# Recognition of a Streptomyces acetyltransferase by an antibody Fv

An arginine on a helix marked the centre of this site, with acidic side chains from both antibody chains converging on it. The target was a GNAT family N-acetyltransferase from Streptomyces, possibly a single domain of it, and the binder was an antibody Fv.

Target sequence: MNAGRYRVTVTTDGAPLIQGWWDDEATARRKFASWVGEHGDRPGARVTLVDEQTGVVLTEWPDAR

Starting heavy and light chains: VH: QVQLVQSGAEVKKPGSSVKVSCKASGGKIRRLEISWVRQAPGQGLEWMGWIFPIFRSTNYAQKFQGRVIITADESSNTAYMELNSLKSEDTAVYYCAKLGVDDDSGYSGEPEEPDVIWGQGTMVTVSS VL: DIVLTQTPLSLPVSLGDQASISCRSSQSLLRSNGNTFLHWYLQKPGQSPKLLIYKVSNRLSGVPDRFSGSGSGTDFTLKISRVEAEDLGVYFCSQEDPSARVTFGAGTKLELK

A model of the two together, with the target as the first chain:
């Protein structure tokens, strides 16, 4: 069960690779940055940070256009 | 393992500016939340602000708002802290540091100890 | 900004004594999820601060079990059950708020009588 407010997801070519949830936004931001470093070299990698309470994508990598 | 190595000591005149560098190794500065903290001789620690370059964001302590500029340069893997309009009371050791302590609530199977890292410090002396 | 008030500012001890250092915050540090980002550092002369205890009571690996942290809300305590010479120095509490803003207590100097 997803208990945390903030979700970080890594996808590759649209397929999910890993996700996690945290209640603390500062923690979620640091996990976002860490997973960009760990997984960002995969072809077609994308990392997103979502506030599950509002449904808003707070940030993503690479930057959305 | 991330390491933070700072530029050397500086002697400055009142009214001038100082820019201290903080070079990261073992990790990309773009992905680090880097704080600056100073300590006047015999005194306590003062948090000045942080930069988190991947989010293009900074956050400054109210005391330093308007006088401090924190930046990062990804190509040199270096963060910088610039303090303007120096006064004698700005004489201090200036540290860069990775201070964030993560909250592992809501996440299983990967609680980690915090990896708090401090630079070695840079003495800035402001005297006429 | 949150203010942390440490007492005492100077704590003279003999080796083998128990030591107790207080940190009080100007507002509750309890987050809605039950976490509290209150930490303890030790700074020895000529060195950068070193983290000892994070989130009130968690000892960092390598920190001896004679160190313990406790407290909640606004009142926090660091205890050393039997002071050793390597424990001497200045202790700081710190807090991290939801925007990752940090404040420090003024410090407590643990020193020999």
């Amino acid at each position: 069960m997803n208990a945390g407010r903030y979700r970080v997801t890594v996808t590759t070519d649209g397929a999910p690779l890993i996700q996690g949830w945290w209640d603390d936004e500062a923690t979620a931001r640091r996990k976002f940055a860490s997973w960009v470093g760990e997984h960002g070299d995969r072809p077609g990698a994308r990392v997103t940070l979502v506030d599950e309470q509002t449904g808003v994508v707070l940030t993503e990598w690479p930057d959305a256009r | 393992q991330v390491q933070l190595v700072q530029s050397g000591a500086e002697v400055k005149k009142p009214g001038s500016s100082v820019k201290v560098s903080c070079k990261a190794s073992g990790g990309k500065i773009r992905r680090l939340e880097i704080s600056w903290v100073r300590q006047a001789p015999g005194q306590g620690l003062e948090w000045m602000g942080w930069i988190f370059p991947i989010f293009r964001s900074t956050n400054y302590a109210q005391k330093f708002q308007g006088r401090v500029i924190i930046t990062a340069d990804e190509s040199s893997n270096t963060a910088y802290m610039e303090l303007n309009s120096l006064k004698s009371e700005d004489t201090a050791v200036y540290y860069c540091a990775k201070l964030g302590v993560d909250d592992d609530s809501g996440y299983s199977g990967e609680p980690e100890e915090p990896d708090v890292i401090w630079g070695q410090g840079t003495m800035v002396t402001v005297s006429s | 900004d949150i203010v942390l008030t440490q007492t005492p500012l100077s704590l003279p001890v003999s080796l083998g004594d128990q030591a107790s250092i207080s940190c009080r915050s100007s507002q509750s540090l309890l987050r809605s999820n039950g976490n509290t980002f209150l930490h303890w550092y030790l700074q020895k002369p000529g060195q950068s601060p070193k983290l000892l205890i994070y989130k009130v009571s968690n000892r960092l690996s390598g920190v001896p079990d004679r160190f313990s942290g406790s407290g909640s809300g606004t009142d926090f305590t660091l205890k050393i059950s039997r002071v050793e010479a390597e424990d001497l120095g200045v202790y700081f509490c710190s807090q991290e708020d939801p925007s990752a803003r940090v404040t420090f207590g003024a410090g407590t100097k643990l020193e020999l009588k």

Every effect described here rests on a computed assessment of a predicted structure, and nothing was measured. Numbering runs sequentially along each chain and follows no antibody convention.

That arginine, target R30, began in salt bridges with heavy E33, heavy D102 and light E96. Heavy CDR-H2 covered the neighbouring helical surface, while light CDR-L1 met target D23 and D24. Each candidate was made from, and compared with, the incumbent, the best design up to that point.

## Heavy F to D at position 52 and D to G at 102; light E to D at 96

Together, these mutations were predicted to be very harmful, and no reliable pose emerged. Heavy F52 had rested on target R29, R30 and A33, heavy D102 had paired with target R30 and K31, and light E96 with R30. Losing a ring and an acid while shortening another acid probably undermined the centre of the site.

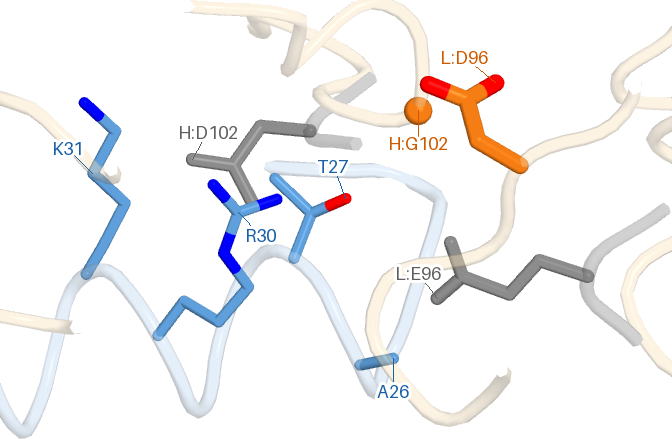
Heavy D to G at position 102 and light E to D at 96 near target R30 and K31, with old side chains gray, new ones orange and target residues blue. Each close-up shows one of several predicted models, with close polar atoms joined by dashes; the text follows the consensus of the predictions, so the two can differ.

## Heavy F to W at position 55 and Y to F at 107; light N to Q at 33

The prediction for this candidate was strongly harmful. The pose shifted: heavy W55 left target R29 and T59 for A33, V36 and W61, while keeping F32. Heavy F107 moved from target G20 and W22 to I18 and W35, and light Q33 hydrogen-bonded to the target backbone at W21 and D23. The new contacts apparently did not compensate for the old arrangement.

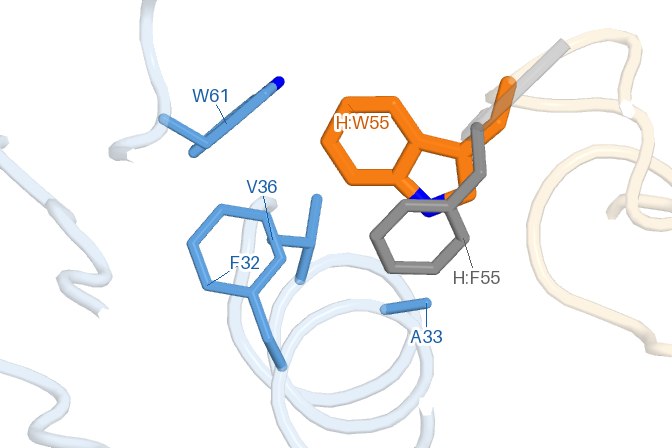
Heavy F to W at position 55 near target F32, V36 and W61, with the old binder overlaid on the new pose.

## Heavy V to S at position 101 and G to S at 106; light R to P at 31

This combination was predicted to be severely harmful, leaving the placement uncertain. Heavy V101 had bonded to target R30 through its backbone, which serine could also do, and heavy G106 had only grazed the target. Proline, however, could not replace the salt bridge from light R31 to target D24, a plausible but unisolated cause.

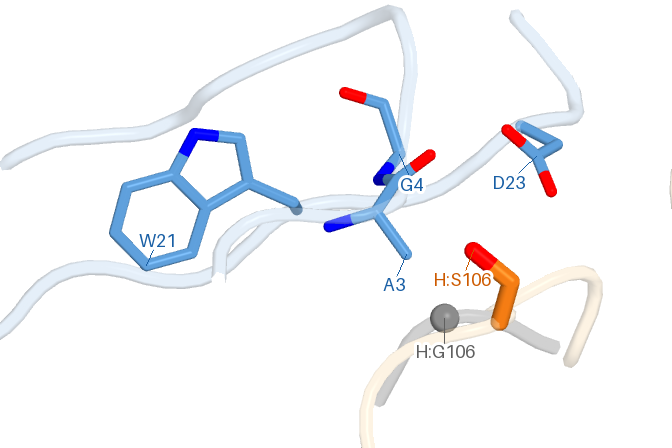
Heavy G to S at position 106 near target W21 and D23, overlaid on the earlier pose.

## Heavy R to K at position 31, D to G at 102 and D to P at 103

A large harmful effect was predicted, with no dependable pose. Heavy R31 had lain against target A33, V36 and G37, and the backbone of heavy D103 had bonded to target T27. Adjacent glycine and proline may have reshaped CDR-H3, besides removing the salt bridges of heavy D102.

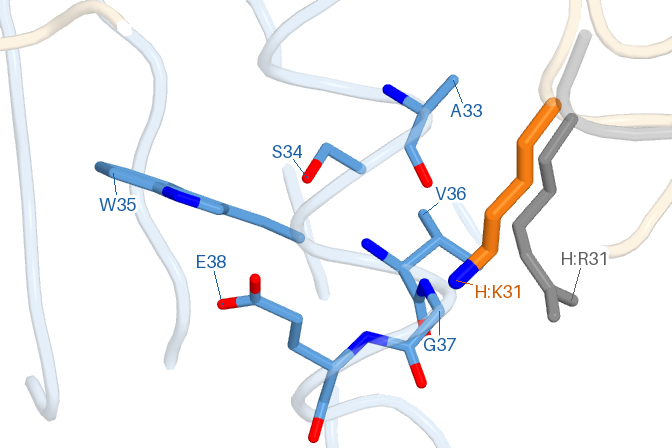
Heavy R to K at position 31 near target A33, V36 and G37, overlaid on the earlier pose.

## Heavy F to Y at position 55 and G to P at 106; light E to P at 96

These mutations were predicted to be highly harmful, and the complex could not be modelled with confidence. Tyrosine added a hydroxyl to the ring that had contacted target R29, F32 and T59. The prolines restricted both CDR3 loops, and one removed an acidic partner of target R30. Any of these might have contributed.

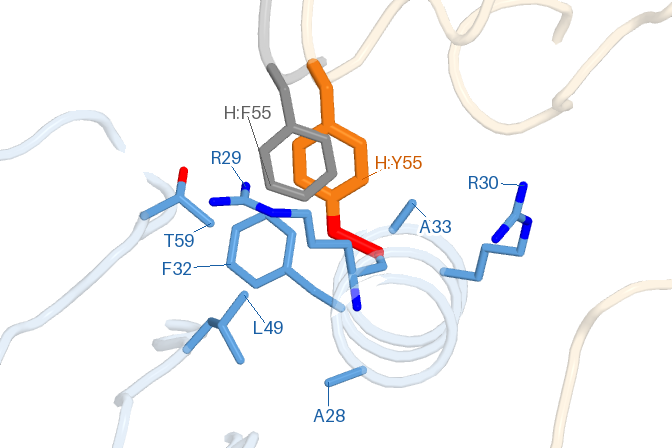
Heavy F to Y at position 55 near target R29, F32 and T59.

## Heavy F to Y at position 52

On its own, this mutation was predicted to be very harmful. The ring still met target R30 and A33 but lost R29. The fit seemed to leave little room for a hydroxyl, which adds bulk and needs a hydrogen-bonding partner when buried.

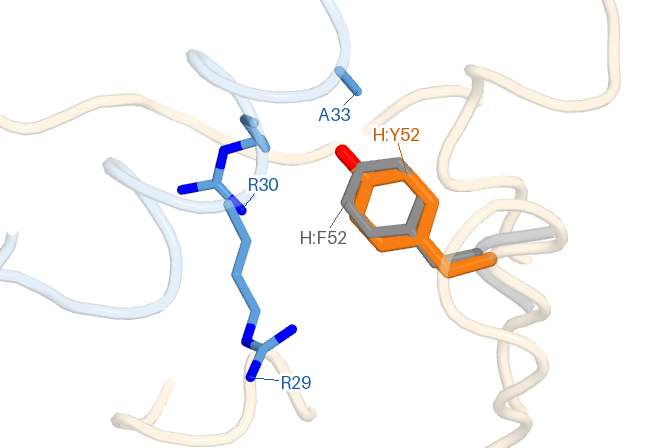
Heavy F to Y at position 52 beside target R29, R30 and A33.

## Heavy R to M at position 56 and Y to I at 107; light R to Y at 31

The candidate's mutations were predicted to be markedly harmful, and its pose was unresolved. Heavy R56 had paired with target D63 and light R31 with target D24, and neither replacement was charged. Isoleucine also removed the heavy-chain ring lying on target G20 and W22, so several peripheral supports probably went at once.

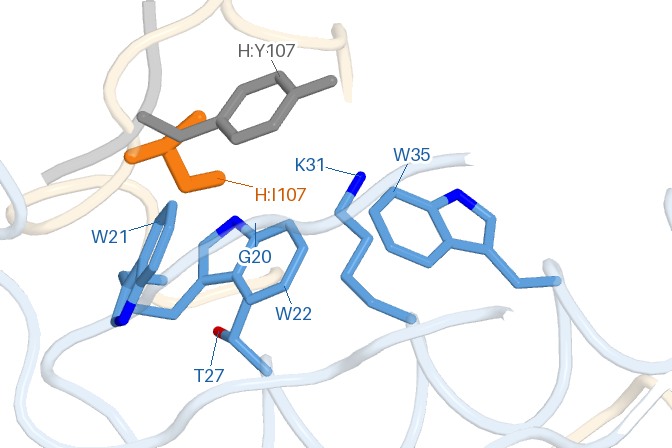
Heavy Y to I at position 107 near target G20 and W22, overlaid on the earlier pose.

## Heavy R to Q at position 31 and E to T at 33; light E to Q at 96

This set was predicted to be harmful, though less drastically. Heavy Q31 kept target A33 and G37 but lost V36. Heavy T33 and light Q96 merely brushed target R30, where the glutamates had formed salt bridges. Both weaker packing and lost charge pairing could account for the decline.

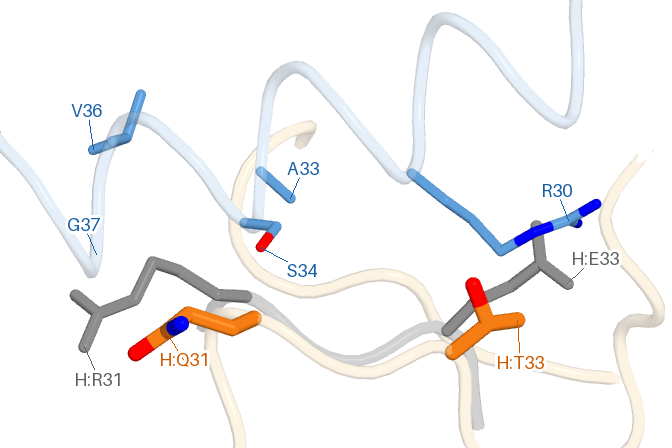
Heavy R to Q at position 31 and E to T at 33 near target R30, A33 and V36.

## Heavy F to A at position 55 and R to L at 56; light F to Y at 37

Prediction marked these mutations as very harmful and gave no trustworthy pose. Alanine was presumably too small to cover target R29, F32 and T59, and leucine could not form the salt bridge to target D63. The light-chain ring beside target D24 also gained a hydroxyl, with unknown effect.

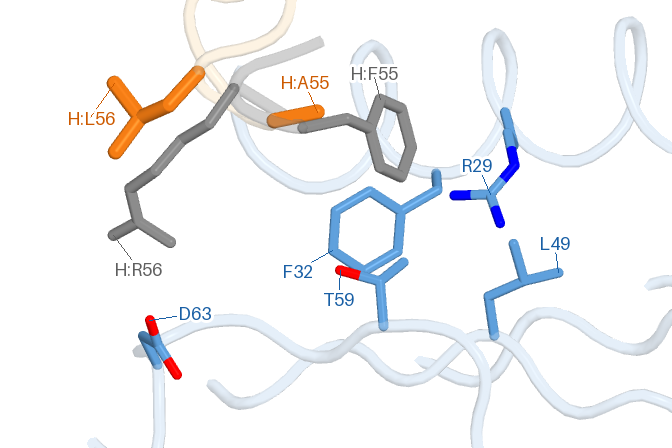
Heavy F to A at position 55 and R to L at 56 near target F32, T59 and D63.

## Light P to E at position 98

This mutation was predicted to be helpful, and the candidate became the incumbent. Both proline and glutamate in this CDR-L3 position only skimmed target A26, so the contacts did not explain the gain. A change in loop flexibility or local charge was possible.

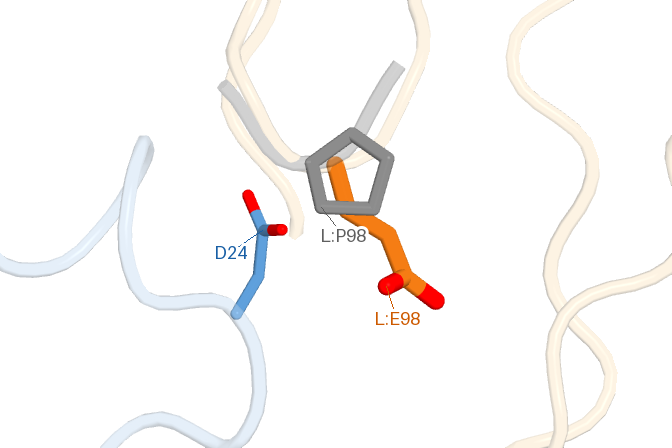
Light P to E at position 98, shown with target D24.

## Heavy D to E at position 102; light F to I at 37 and E to H at 96

Against the new incumbent, the effect was predicted to be severely harmful, with no convincing pose. Heavy E102 preserved the charge facing target R30 and K31 but lengthened its reach, while light H96 gave up another acid at R30. Disturbed charge pairing seemed a likelier cause than the loss of light F37, which by then scarcely met target D24.

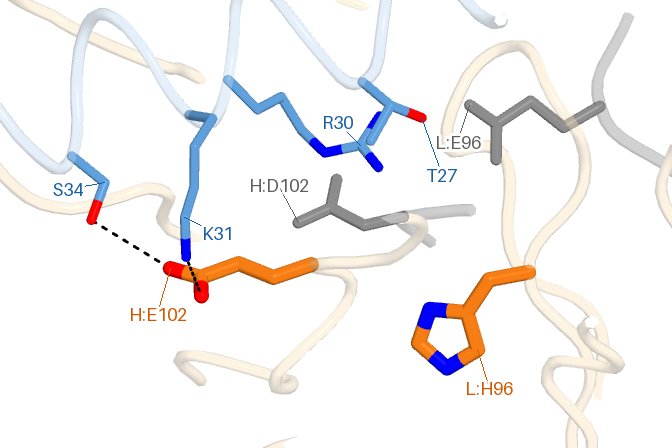
Heavy D to E at position 102 and light E to H at 96 near target R30 and K31.

## Heavy I to N at position 54

This single mutation was predicted to be strongly harmful. Isoleucine had covered target F32, A33 and V36, whereas asparagine retained only A33. Heavy R31 also lost target G37, although heavy G106 gained a backbone hydrogen bond with target G4. A polar amide appeared poorly suited to this nonpolar patch.

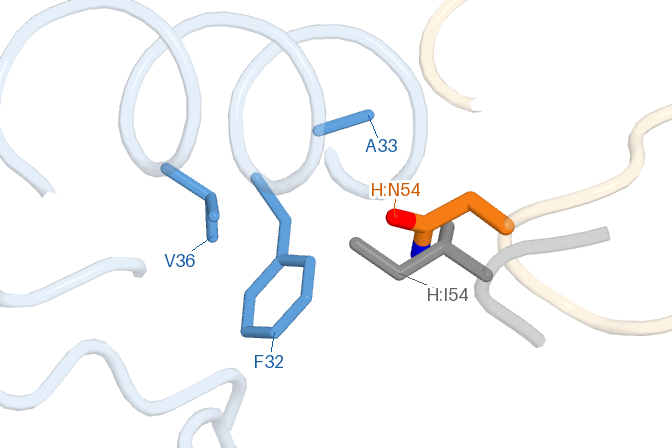
Heavy I to N at position 54 beside target F32, A33 and V36.

## Heavy R to L at position 30, R to F at 31 and E to Q at 33

These CDR-H1 mutations were predicted to be very helpful, and all were carried into the next incumbent. Heavy F31 covered target A33, V36 and G37 as arginine had, and an uncharged ring plausibly suited that surface better. Heavy Q33 exchanged the salt bridge to target R30 for a hydrogen bond. Heavy position 30 made no lasting contact before or after, and heavy I54 lost target F32. No mutation could be credited individually.

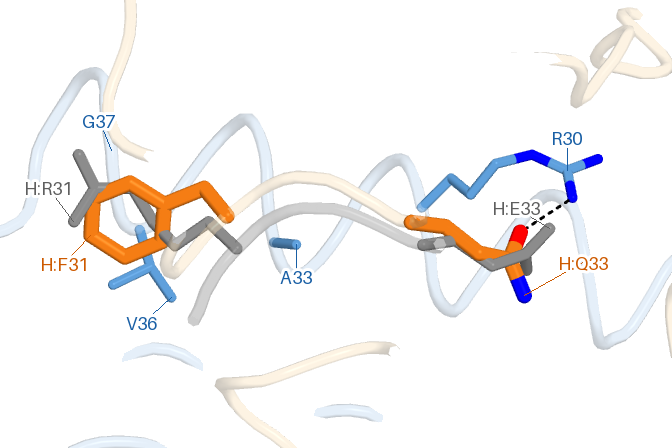
Heavy R to F at position 31 and E to Q at 33 near target R30, A33, V36 and G37.

## Heavy V to F at position 101

The mutation was predicted to be harmless but brought no gain, and it was not kept. The hydrogen bond to target R30 persisted, as suited a contact made by the backbone. Neighbouring heavy D102 lost its T27 packing and R30 salt bridge on the target but gained a backbone hydrogen bond to K31, perhaps an even trade.

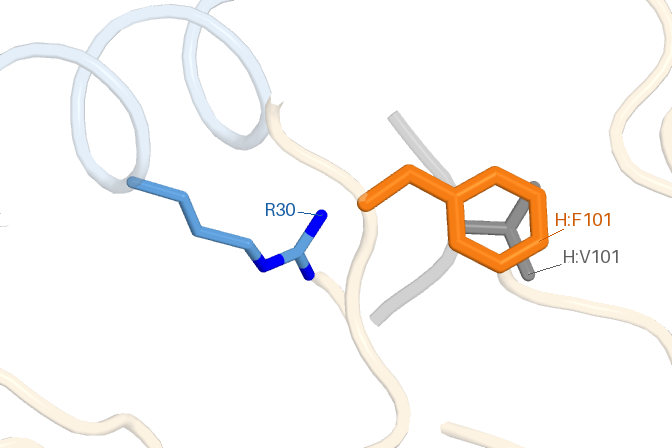
Heavy V to F at position 101 beside target R30.

## Heavy D to K at position 102

Reversing this charge was predicted to be harmful. Lysine lost the salt bridges to target R30 and K31 and only glanced off T27, probably repelled by the basic pair. Heavy R56 also lost target D63. New hydrogen bonds from heavy D103 to the target backbone at D23 and D24 did not make up the difference.

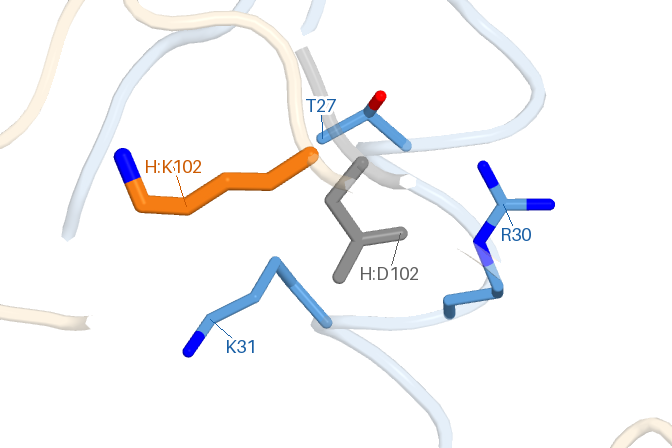
Heavy D to K at position 102 near target T27, R30 and K31.

## Heavy G to D at position 106

This candidate's mutation was predicted to be harmless, and the incumbent stayed. Where glycine had no stable contact, aspartate met target G4 and D23 and bonded to the D23 backbone. It also brought like charges together at D23, which may have cancelled the benefit.

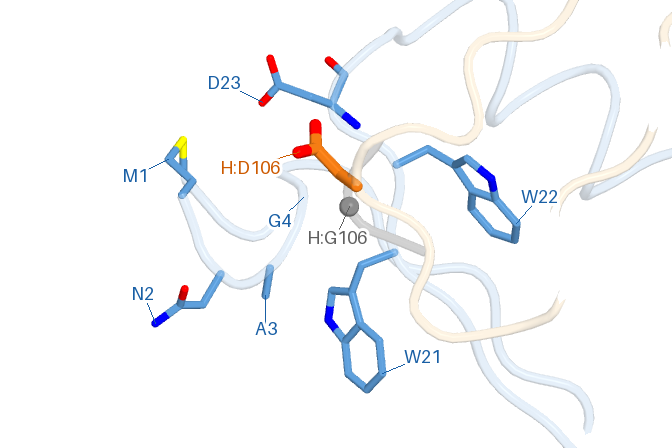
Heavy G to D at position 106 near target G4 and D23.

## Heavy F to L at position 31 and Y to H at 107; light A to F at 100

The combined effect was predicted to be very harmful. Heavy L31 kept target A33 and V36 but lost G37. Heavy H107 replaced a tyrosine that by then made only faint contacts, packing against target A3 and W21 and bonding to the A3 backbone. Light F100 lost alanine's slight touch on target A26 and R30. Poorer coverage of the helix was one possible cause.

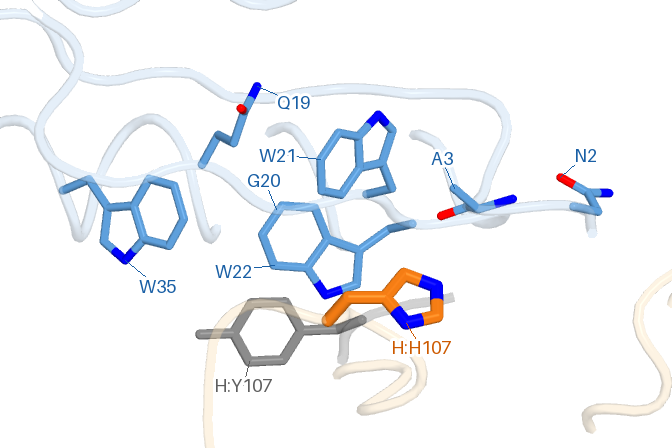
Heavy Y to H at position 107 near target A3 and W21.

## What the predictions favored

The best design combined light P to E at position 98 with heavy R to L at 30, R to F at 31 and E to Q at 33. It was predicted to be far better than the start, with a confidently modelled interface that also included a salt bridge from heavy E112 to target K31.

Final sequences: VH: QVQLVQSGAEVKKPGSSVKVSCKASGGKILFLQISWVRQAPGQGLEWMGWIFPIFRSTNYAQKFQGRVIITADESSNTAYMELNSLKSEDTAVYYCAKLGVDDDSGYSGEPEEPDVIWGQGTMVTVSS VL: DIVLTQTPLSLPVSLGDQASISCRSSQSLLRSNGNTFLHWYLQKPGQSPKLLIYKVSNRLSGVPDRFSGSGSGTDFTLKISRVEAEDLGVYFCSQEDESARVTFGAGTKLELK

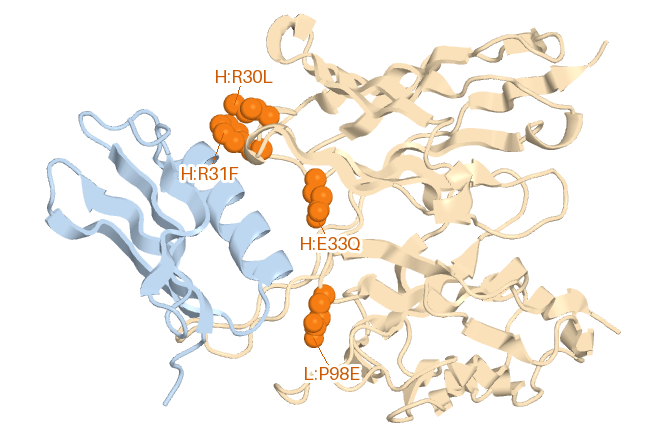
The final complex, with the target pale blue, the binder pale orange and side chains differing from the start as orange spheres.

The predictions favored nonpolar side chains along the target helix from R29 to G37: F at heavy 52 and I at heavy 54, each supported by a single mutation, and F at heavy 31 and 55, supported only by combinations. Target R30 and K31 were best met by D at heavy 102, with E at light 96 and a hydrogen-bonding Q at heavy 33 also facing R30. At the edges, the best design kept arginines at heavy 56 and light 31 opposite target D63 and D24, though neither was tested alone.

Heavy 101 tolerated a larger side chain, and heavy 106 an acid, without predicted benefit. The changes to avoid were added polarity at heavy 52 or 54, a positive charge at heavy 102 and, less certainly, stripping several salt bridges at once.